User: A histidine juts from a helix, next to a run of acidic residues, on a class I SAM-dependent methyltransferase from Streptomyces. A nanobody is aimed at that patch.

Target sequence: MIIRTEYAKLYMDTQLNHSSGYFTDADMSLDSAQRAKTEAVLRSCRIRPSMRVLDIGCGWGSTARAAADAYRAEVTGITLSSEQHAYAVARETGRPAGRRVDFRLQRWEEFDEPVDRIICVNAFETFENKESFLPHCRALLPPGGVMVMLAVTAERPIFRVTPKGRVVTLGESAGFDVAVSDSLSAHYARTLELFVENLRRNRAEAVALAGEVEVDKQVAHYAQCAEFLRRGMNDMFEFVFTAR

Starting nanobody: QVQLVESGGGLVQAGGSLRLSCAVSGRTNPYAPKGWFRQAPGKEREFVATIRGSGGRTLYADSVKGRFTISRDTAKNMVFLQMNSLKIEDTALYYCAVAERPSRRGMTRPEEYDYWGQGTQVTVSS

A model of the two together, with the target as the first chain:
Amino acid sequence: MIIRTEYAKLYMDTQLNHSSGYFTDADMSLDSAQRAKTEAVLRSCRIRPSMRVLDIGCGWGSTARAAADAYRAEVTGITLSSEQHAYAVARETGRPAGRRVDFRLQRWEEFDEPVDRIICVNAFETFENKESFLPHCRALLPPGGVMVMLAVTAERPIFRVTPKGRVVTLGESAGFDVAVSDSLSAHYARTLELFVENLRRNRAEAVALAGEVEVDKQVAHYAQCAEFLRRGMNDMFEFVFTAR
Amino acid sequence: QVQLVESGGGLVQAGGSLRLSCAVSGRTNPYAPKGWFRQAPGKEREFVATIRGSGGRTLYADSVKGRFTISRDTAKNMVFLQMNSLKIEDTALYYCAVAERPSRRGMTRPEEYDYWGQGTQVTVSS
Repeated sequence: MIIRTEYAKLYMDTQLNHSSGYFTDADMSLDSAQRAKTEAVLRSCRIRPSMRVLDIGCGWGSTARAAADAYRAEVTGITLSSEQHAYAVARETGRPAGRRVDFRLQRWEEFDEPVDRIICVNAFETFENKESFLPHCRALLPPGGVMVMLAVTAERPIFRVTPKGRVVTLGESAGFDVAVSDSLSAHYARTLELFVENLRRNRAEAVALAGEVEVDKQVAHYAQCAEFLRRGMNDMFEFVFTAR
Repeated sequence: QVQLVESGGGLVQAGGSLRLSCAVSGRTNPYAPKGWFRQAPGKEREFVATIRGSGGRTLYADSVKGRFTISRDTAKNMVFLQMNSLKIEDTALYYCAVAERPSRRGMTRPEEYDYWGQGTQVTVSS
């Protein structure tokens, strides 16, 4: 499903993160939880000034901008969404040259430039060719390079969802040492519940933009995903891959 | 140790075809850039073709476009060069090369590659 920017504004945080936030306090706002997630992911990535950082599935650009701003990194963000790309590029016009991100409308399979760090937040689930992804990324990194991935997993056969152990095996086979967080499923479930609450609060405006059928399908979809996560049918982890 | 062994060279008449193979052994990433270069007597080593990434992105020297095709077998860690419509000017020692990582310069220069084979001779006669 392609999400229009004006529609996304009705239920995502103010930085337009479609991904999980991190709720260190159950009462955190969506904005605060998304900032906490971004800070944690970037810290795990061990970015230093002037490093080249690739954000795969960069969305509307929040994580990529934060990397450039907080770490003075040379950041490239790639997405397949023309809506996200247009928004992210337009936002760069007013930013200082030394903090600008290079946002591209580009498939990850076509990215072939060397980088020092890779970030992939809740995008892996959408890839058709998951088995090639980790070897592809390893080839872009020097020894000691780091990739941080936030991804939904499941042990039962579910379309496009990879078991946790398989992700680890793919990473090790590709030439990474892999560290995996504790379960983050509750964080993503809470994020999706807030998306549902926000869509319901803004229903009239959502329907005006997308139509009633589409809004109801999306609300039902997010609610179902949250339930799967809370019941343990799906899970979510942060994977830190260190190139050997 | 990474080792590269080229094969498939030989003598062929102008207009003919040859297929070069390169077996890459040792610890390498199957999507790491691989390329073919050639060196004619009295000339500098020149770029012929490269393939890289999981998408298999290719690039060719202008002198061989439409006549040569680079390909690979990632499972066997091999790279190939199909050479059709050969010309006398294609006579050269052909080298296989592999880089650990891509560069920002398109992989068309010999210094961008880390490992080299010994070469296989291609001789095109009239």

How do they meet?

Expert: All structures and binding changes here come from a computer model, not from measurement. Numbering runs sequentially along each chain, without an antibody scheme. The nanobody's CDR1 lies along the target helix bearing Ser132, Pro135 and Ala139. CDR2 meets that histidine, His136, and the acidic Asp112, while CDR3 reaches the loops around Pro114 and Pro142.

User: What does S54A+R57N do in CDR2?

Expert: Predicted binding is greatly improved, making this the running best. Binder Ser54 hydrogen-bonds to target His136; Ala54 keeps the backbone bond and also nestles against target Trp108 and Glu109. At binder position 57, arginine's salt bridge to target Asp112 gives way to asparagine's hydrogen bonds with Asp112 and the Glu110 backbone. Shorter side chains may fit more snugly here, though neither substitution can be credited alone.

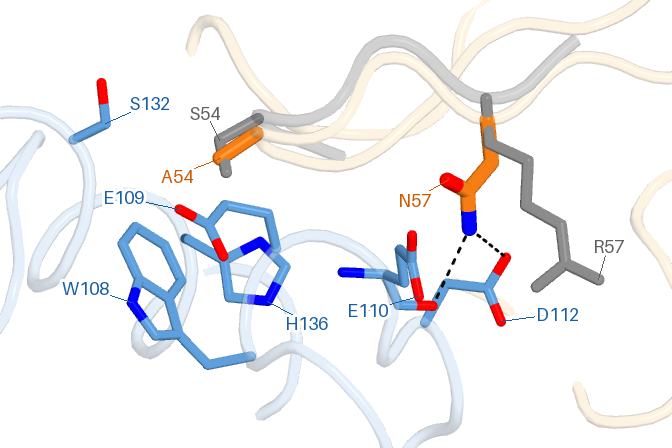
S54A+R57N near target Trp108, Glu110, Asp112 and His136, with old side chains gray, new ones orange and target residues blue. Only one of the repeated predictions is pictured each time, with dashes for its possible hydrogen bonds; the text follows the consensus of the predictions, so the two can differ.

User: And Y31W+G55N on top of that?

Expert: Predicted affinity is much lower, and the nanobody has no reliable placement. In the running best, CDR1's Tyr31 hydrogen-bonds to target Ser132 and rests on Pro135, while CDR2's Gly55 bonds backbone to backbone with target Glu109. Tryptophan lacks the hydroxyl, and asparagine may crowd that close approach.

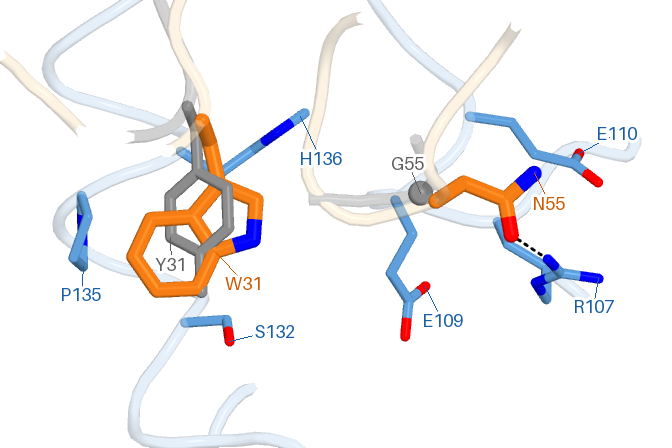
Y31W+G55N with target Glu109, Ser132 and Pro135.

User: What about Y31Q+S103T?

Expert: This is expected to be a far weaker binder, with no dependable docking. Glutamine can hydrogen-bond, but lacks the ring that binder Tyr31 lays on target Pro135. CDR3's Ser103 only grazes target Pro114, so the lost ring is the more obvious suspect, though threonine may contribute.

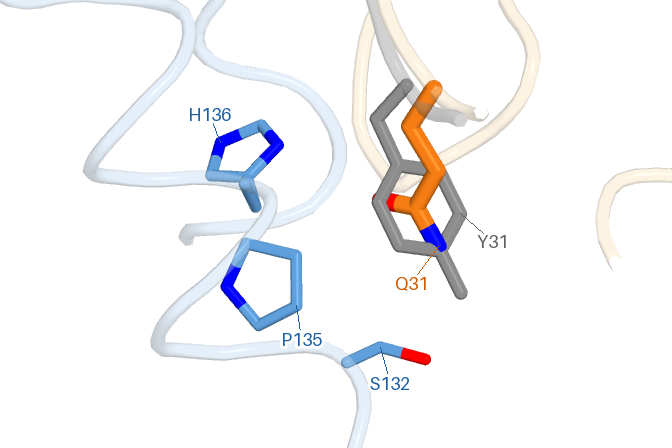
Y31Q beside target Ser132, Pro135 and His136.

User: How does N29L+A32Y fare in CDR1?

Expert: Predicted binding is sharply reduced, and the complex becomes uncertain. Binder Asn29 hydrogen-bonds to the target's Pro135 backbone, which a leucine side chain cannot do. Binder Ala32 just brushes target Ala139, and tyrosine may be too long for that gap.

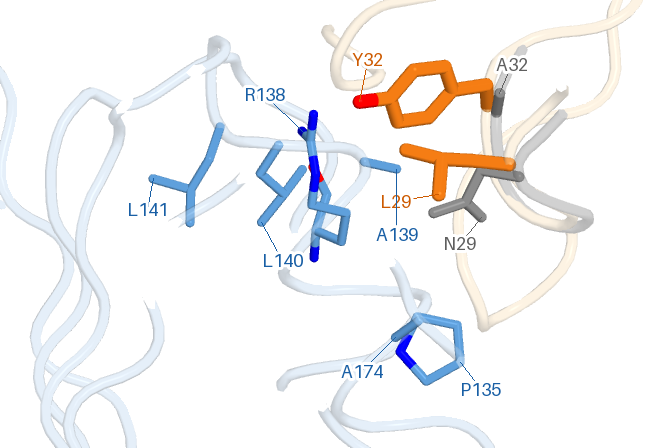
N29L+A32Y near target Pro135 and Ala139.

User: And A54H+N57R?

Expert: Predicted affinity drops a long way, with no trustworthy arrangement. Binder Asn57 and its hydrogen bonds are traded back for arginine. The starting design docks with that arginine, so histidine probably adds trouble, being bulky for Ala54's niche among target Trp108, Glu109 and His136.

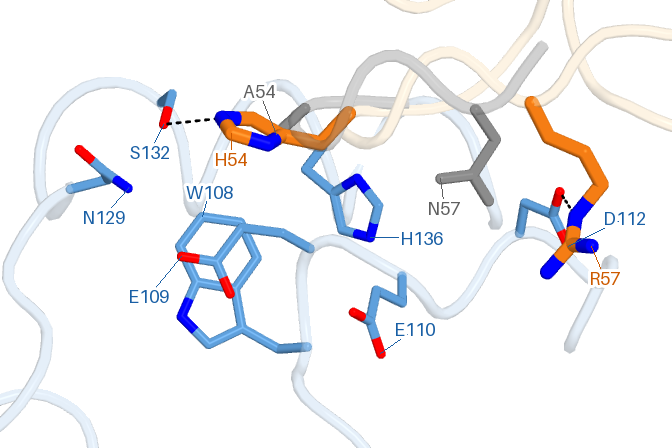
A54H+N57R among target Trp108, Glu109, Asp112 and His136.

User: What does R101W+R104F do in CDR3?

Expert: A much weaker binder is expected, and no convincing complex emerges. Binder Arg101 hydrogen-bonds to the backbones of target Val115 and Leu140. Binder Arg104 rests on target Pro114 and pairs with Glu74, despite lying near the target's own positive Arg52. Aromatic rings would remove that repulsion, but probably cannot replace the polar contacts.

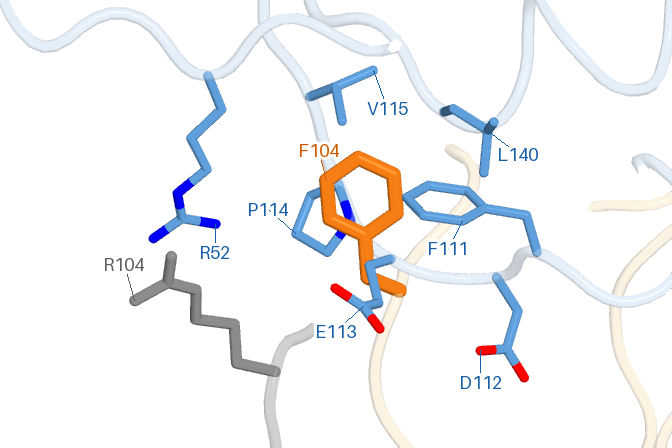
R104F near target Arg52, Pro114 and Val115.

User: And G53E+R104M?

Expert: Predicted binding is greatly reduced, and the nanobody docks differently. Binder Gly53 lightly touches target His136, whereas Glu53 hydrogen-bonds to target Tyr22 and His187. Binder Met104 leaves arginine's partners for target Tyr22, Ala40, Leu184 and Glu238. The original acidic patch may repel a glutamate, and the salt bridge to Glu74 is gone too.

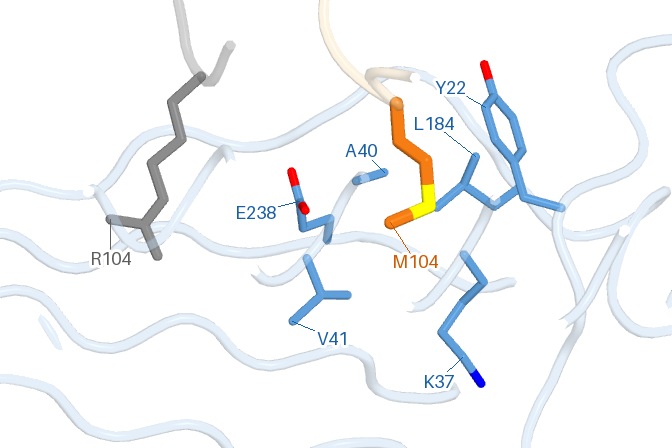
R104M with target Tyr22, Ala40, Leu184 and Glu238, the two designs superimposed.

User: What comes of N29T+G53V?

Expert: Predicted binding is essentially unchanged, so the running best stays. Binder Thr29 touches target Ala139 instead of hydrogen-bonding to Pro135, which binder Pro30 now leans on. Binder Val53 settles against target Asp112 and His136, which glycine scarcely reaches. The added packing may offset the lost bond.

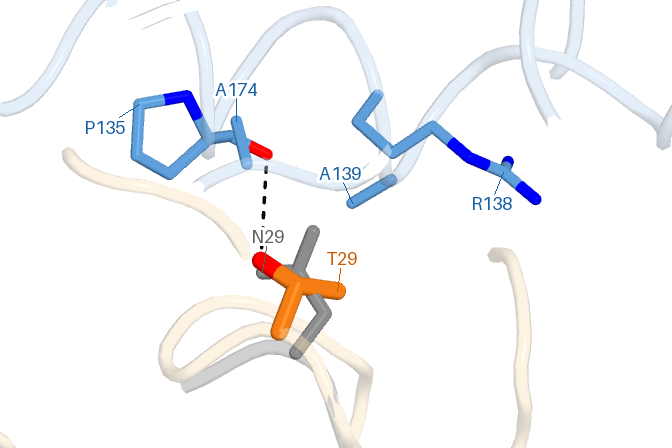
N29T beside target Pro135 and Ala139.

User: And R52K+E100W?

Expert: Predicted affinity is far lower, without a credible binding position. CDR2's Arg52 forms a salt bridge with target Asp112, which lysine could in principle keep. CDR3's Glu100 hardly reaches target Ala139, so the contacts explain little; tryptophan might disturb the loop itself.

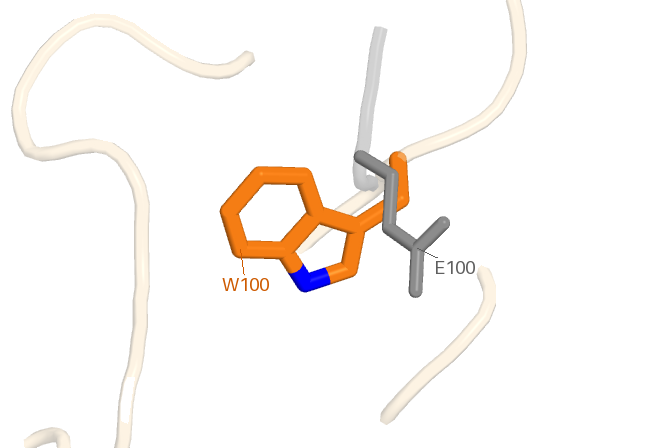
E100W, with no target residue close enough to be drawn.

User: How about N29R+G55S?

Expert: The result is expected to be a much weaker binder, its placement unresolved. Arginine is long for binder Asn29's spot by target Pro135, and brings a positive charge near target Arg138. Even serine may hinder the backbone bond between binder Gly55 and target Glu109.

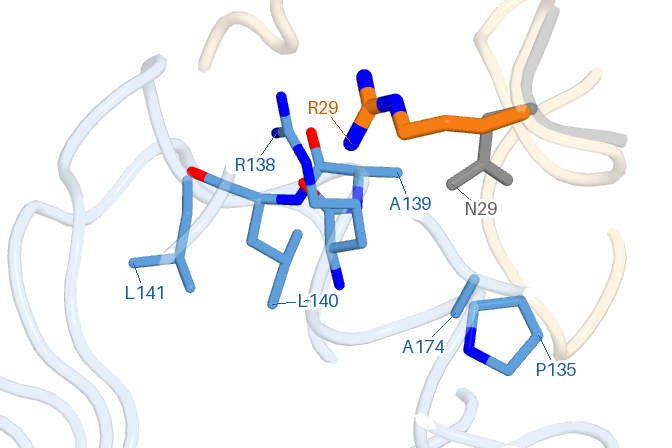
N29R near target Pro135, Arg138 and Ala139.

User: And G55L+S103I?

Expert: Predicted binding is heavily reduced, again with no reliable complex. Binder Gly55 may need a backbone turn that only glycine adopts easily to meet target Glu109. Isoleucine also adds bulk where binder Ser103 skims target Pro114, so the blame stays divided.

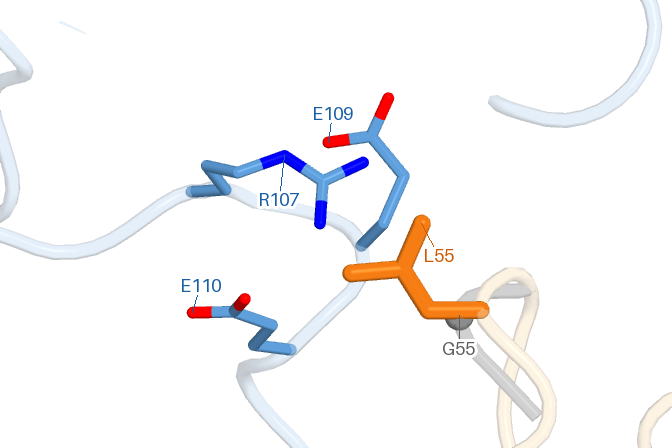
G55L beside target Arg107, Glu109 and Glu110.

User: What does R52K+G53A do?

Expert: Predicted affinity is higher, and this becomes the running best. Binder Lys52 keeps the salt bridge to target Asp112, while Ala53 lightly touches target Glu109, Phe111, Asp112 and His136. Binder Asn29 also regains target Ala139, and Pro102 reaches target Pro114. The loops may sit more closely. Since lysine is tolerated here, E100W looks the likelier cause of the earlier loss.

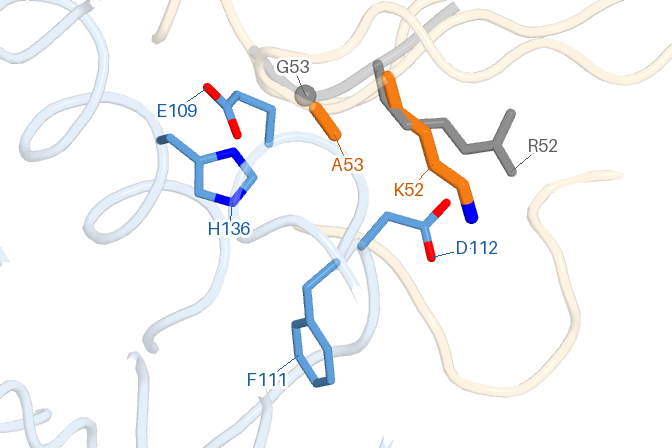
R52K+G53A with target Glu109, Phe111, Asp112 and His136.

User: And R27L+S103I?

Expert: A far weaker binder is expected, with no settled docking. CDR1's Arg27 lies near target Arg244, so leucine should relieve a repulsion, and the contacts do not explain the loss. Every variant with a branched residue replacing binder Ser103, beside target Pro114, fares poorly, although each carries another substitution.

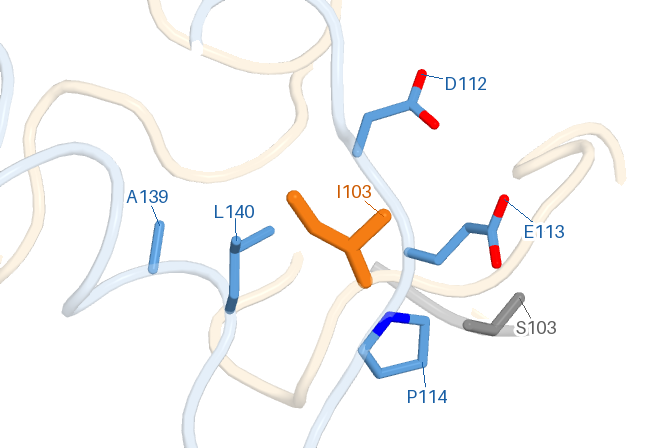
S103I near target Glu113 and Pro114.

User: What about R27Y+Y31T?

Expert: Predicted binding is much reduced. Binder Tyr27 finds no lasting partner, while Thr31 loses the hydrogen bond to target Ser132 and only skims Pro135 and His136, where tyrosine lies firmly. Binder Asn29 also loses target Ala139, and Arg104 its bridge to target Glu74. Threonine seems too short to stand in for the ring.

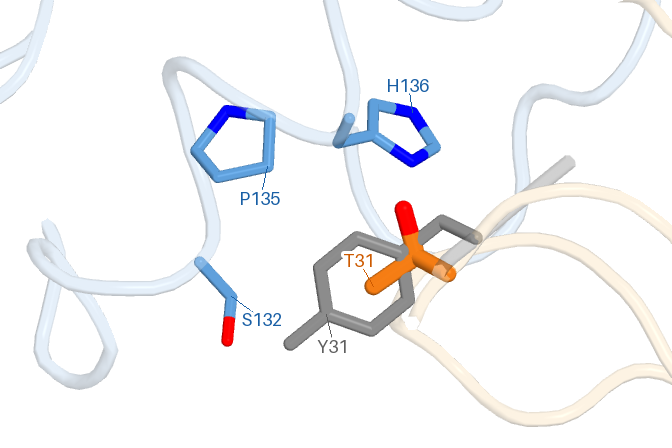
Y31T beside target Ser132, Pro135 and His136.

User: And A32I+D114N?

Expert: This is expected to be a stronger binder, and it becomes the running best. Binder Ile32 presses on target Ala139, which alanine only brushes. Binder Asn29 shifts its packing from Ala139 to Pro135, and Arg27 no longer sits near target Arg244. CDR3's position 114 has no steady target contact as aspartate or asparagine. Better hydrophobic filling is the visible explanation, but removing that negative charge could also matter.

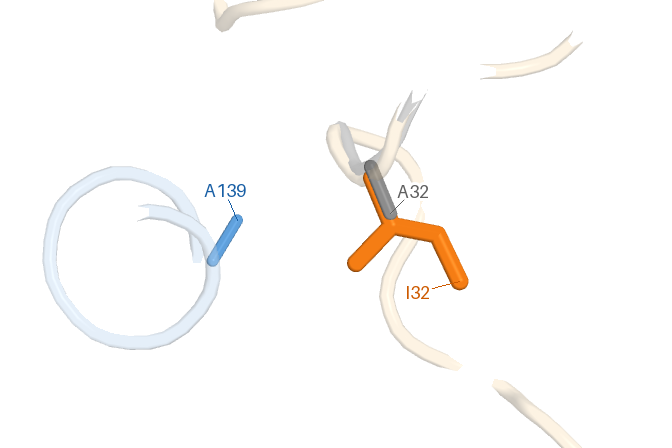
A32I beside target Ala139.

User: Which design is best overall?

Expert: The one from that step, carrying A32I+R52K+G53A+S54A+R57N+D114N. Its modelled interface is confident, and its predicted affinity is far higher than the starting design's.

Final sequence: QVQLVESGGGLVQAGGSLRLSCAVSGRTNPYIPKGWFRQAPGKEREFVATIKAAGGNTLYADSVKGRFTISRDTAKNMVFLQMNSLKIEDTALYYCAVAERPSRRGMTRPEEYNYWGQGTQVTVSS

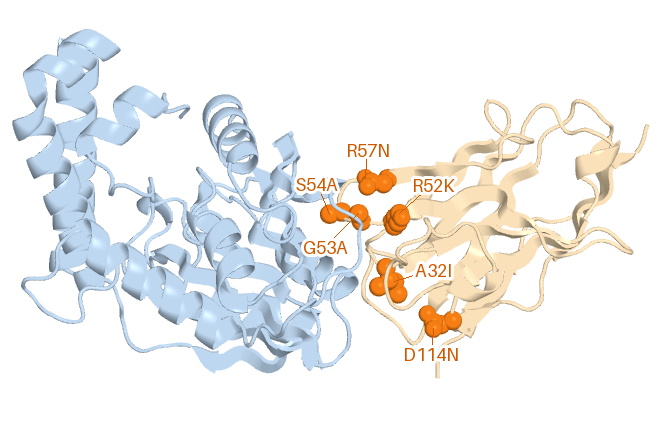
The final complex, target pale blue and binder pale orange, with side chains that differ from the start as orange spheres.

User: So what does this target want from a binder?

Expert: In CDR2, the predictions favor a positive charge at 52 for target Asp112, small residues at 53 and 54 by His136, glycine at 55 against Glu109, and asparagine at 57 for Glu110 and Asp112. In CDR1, they favor a small polar residue at 29, tyrosine at 31 for target Ser132 and Pro135, and isoleucine at 32 over Ala139. In CDR3, they favor keeping Arg101 for the target backbone, with Pro102, Ser103 and Arg104 around target Pro114.

They disfavor replacing binder Tyr31, Gly55 or the CDR3 arginines, an acid at 53, branching at 103, and large rings at 32, 54 or 100. Because the substitutions all come in pairs, each of these preferences is an inference.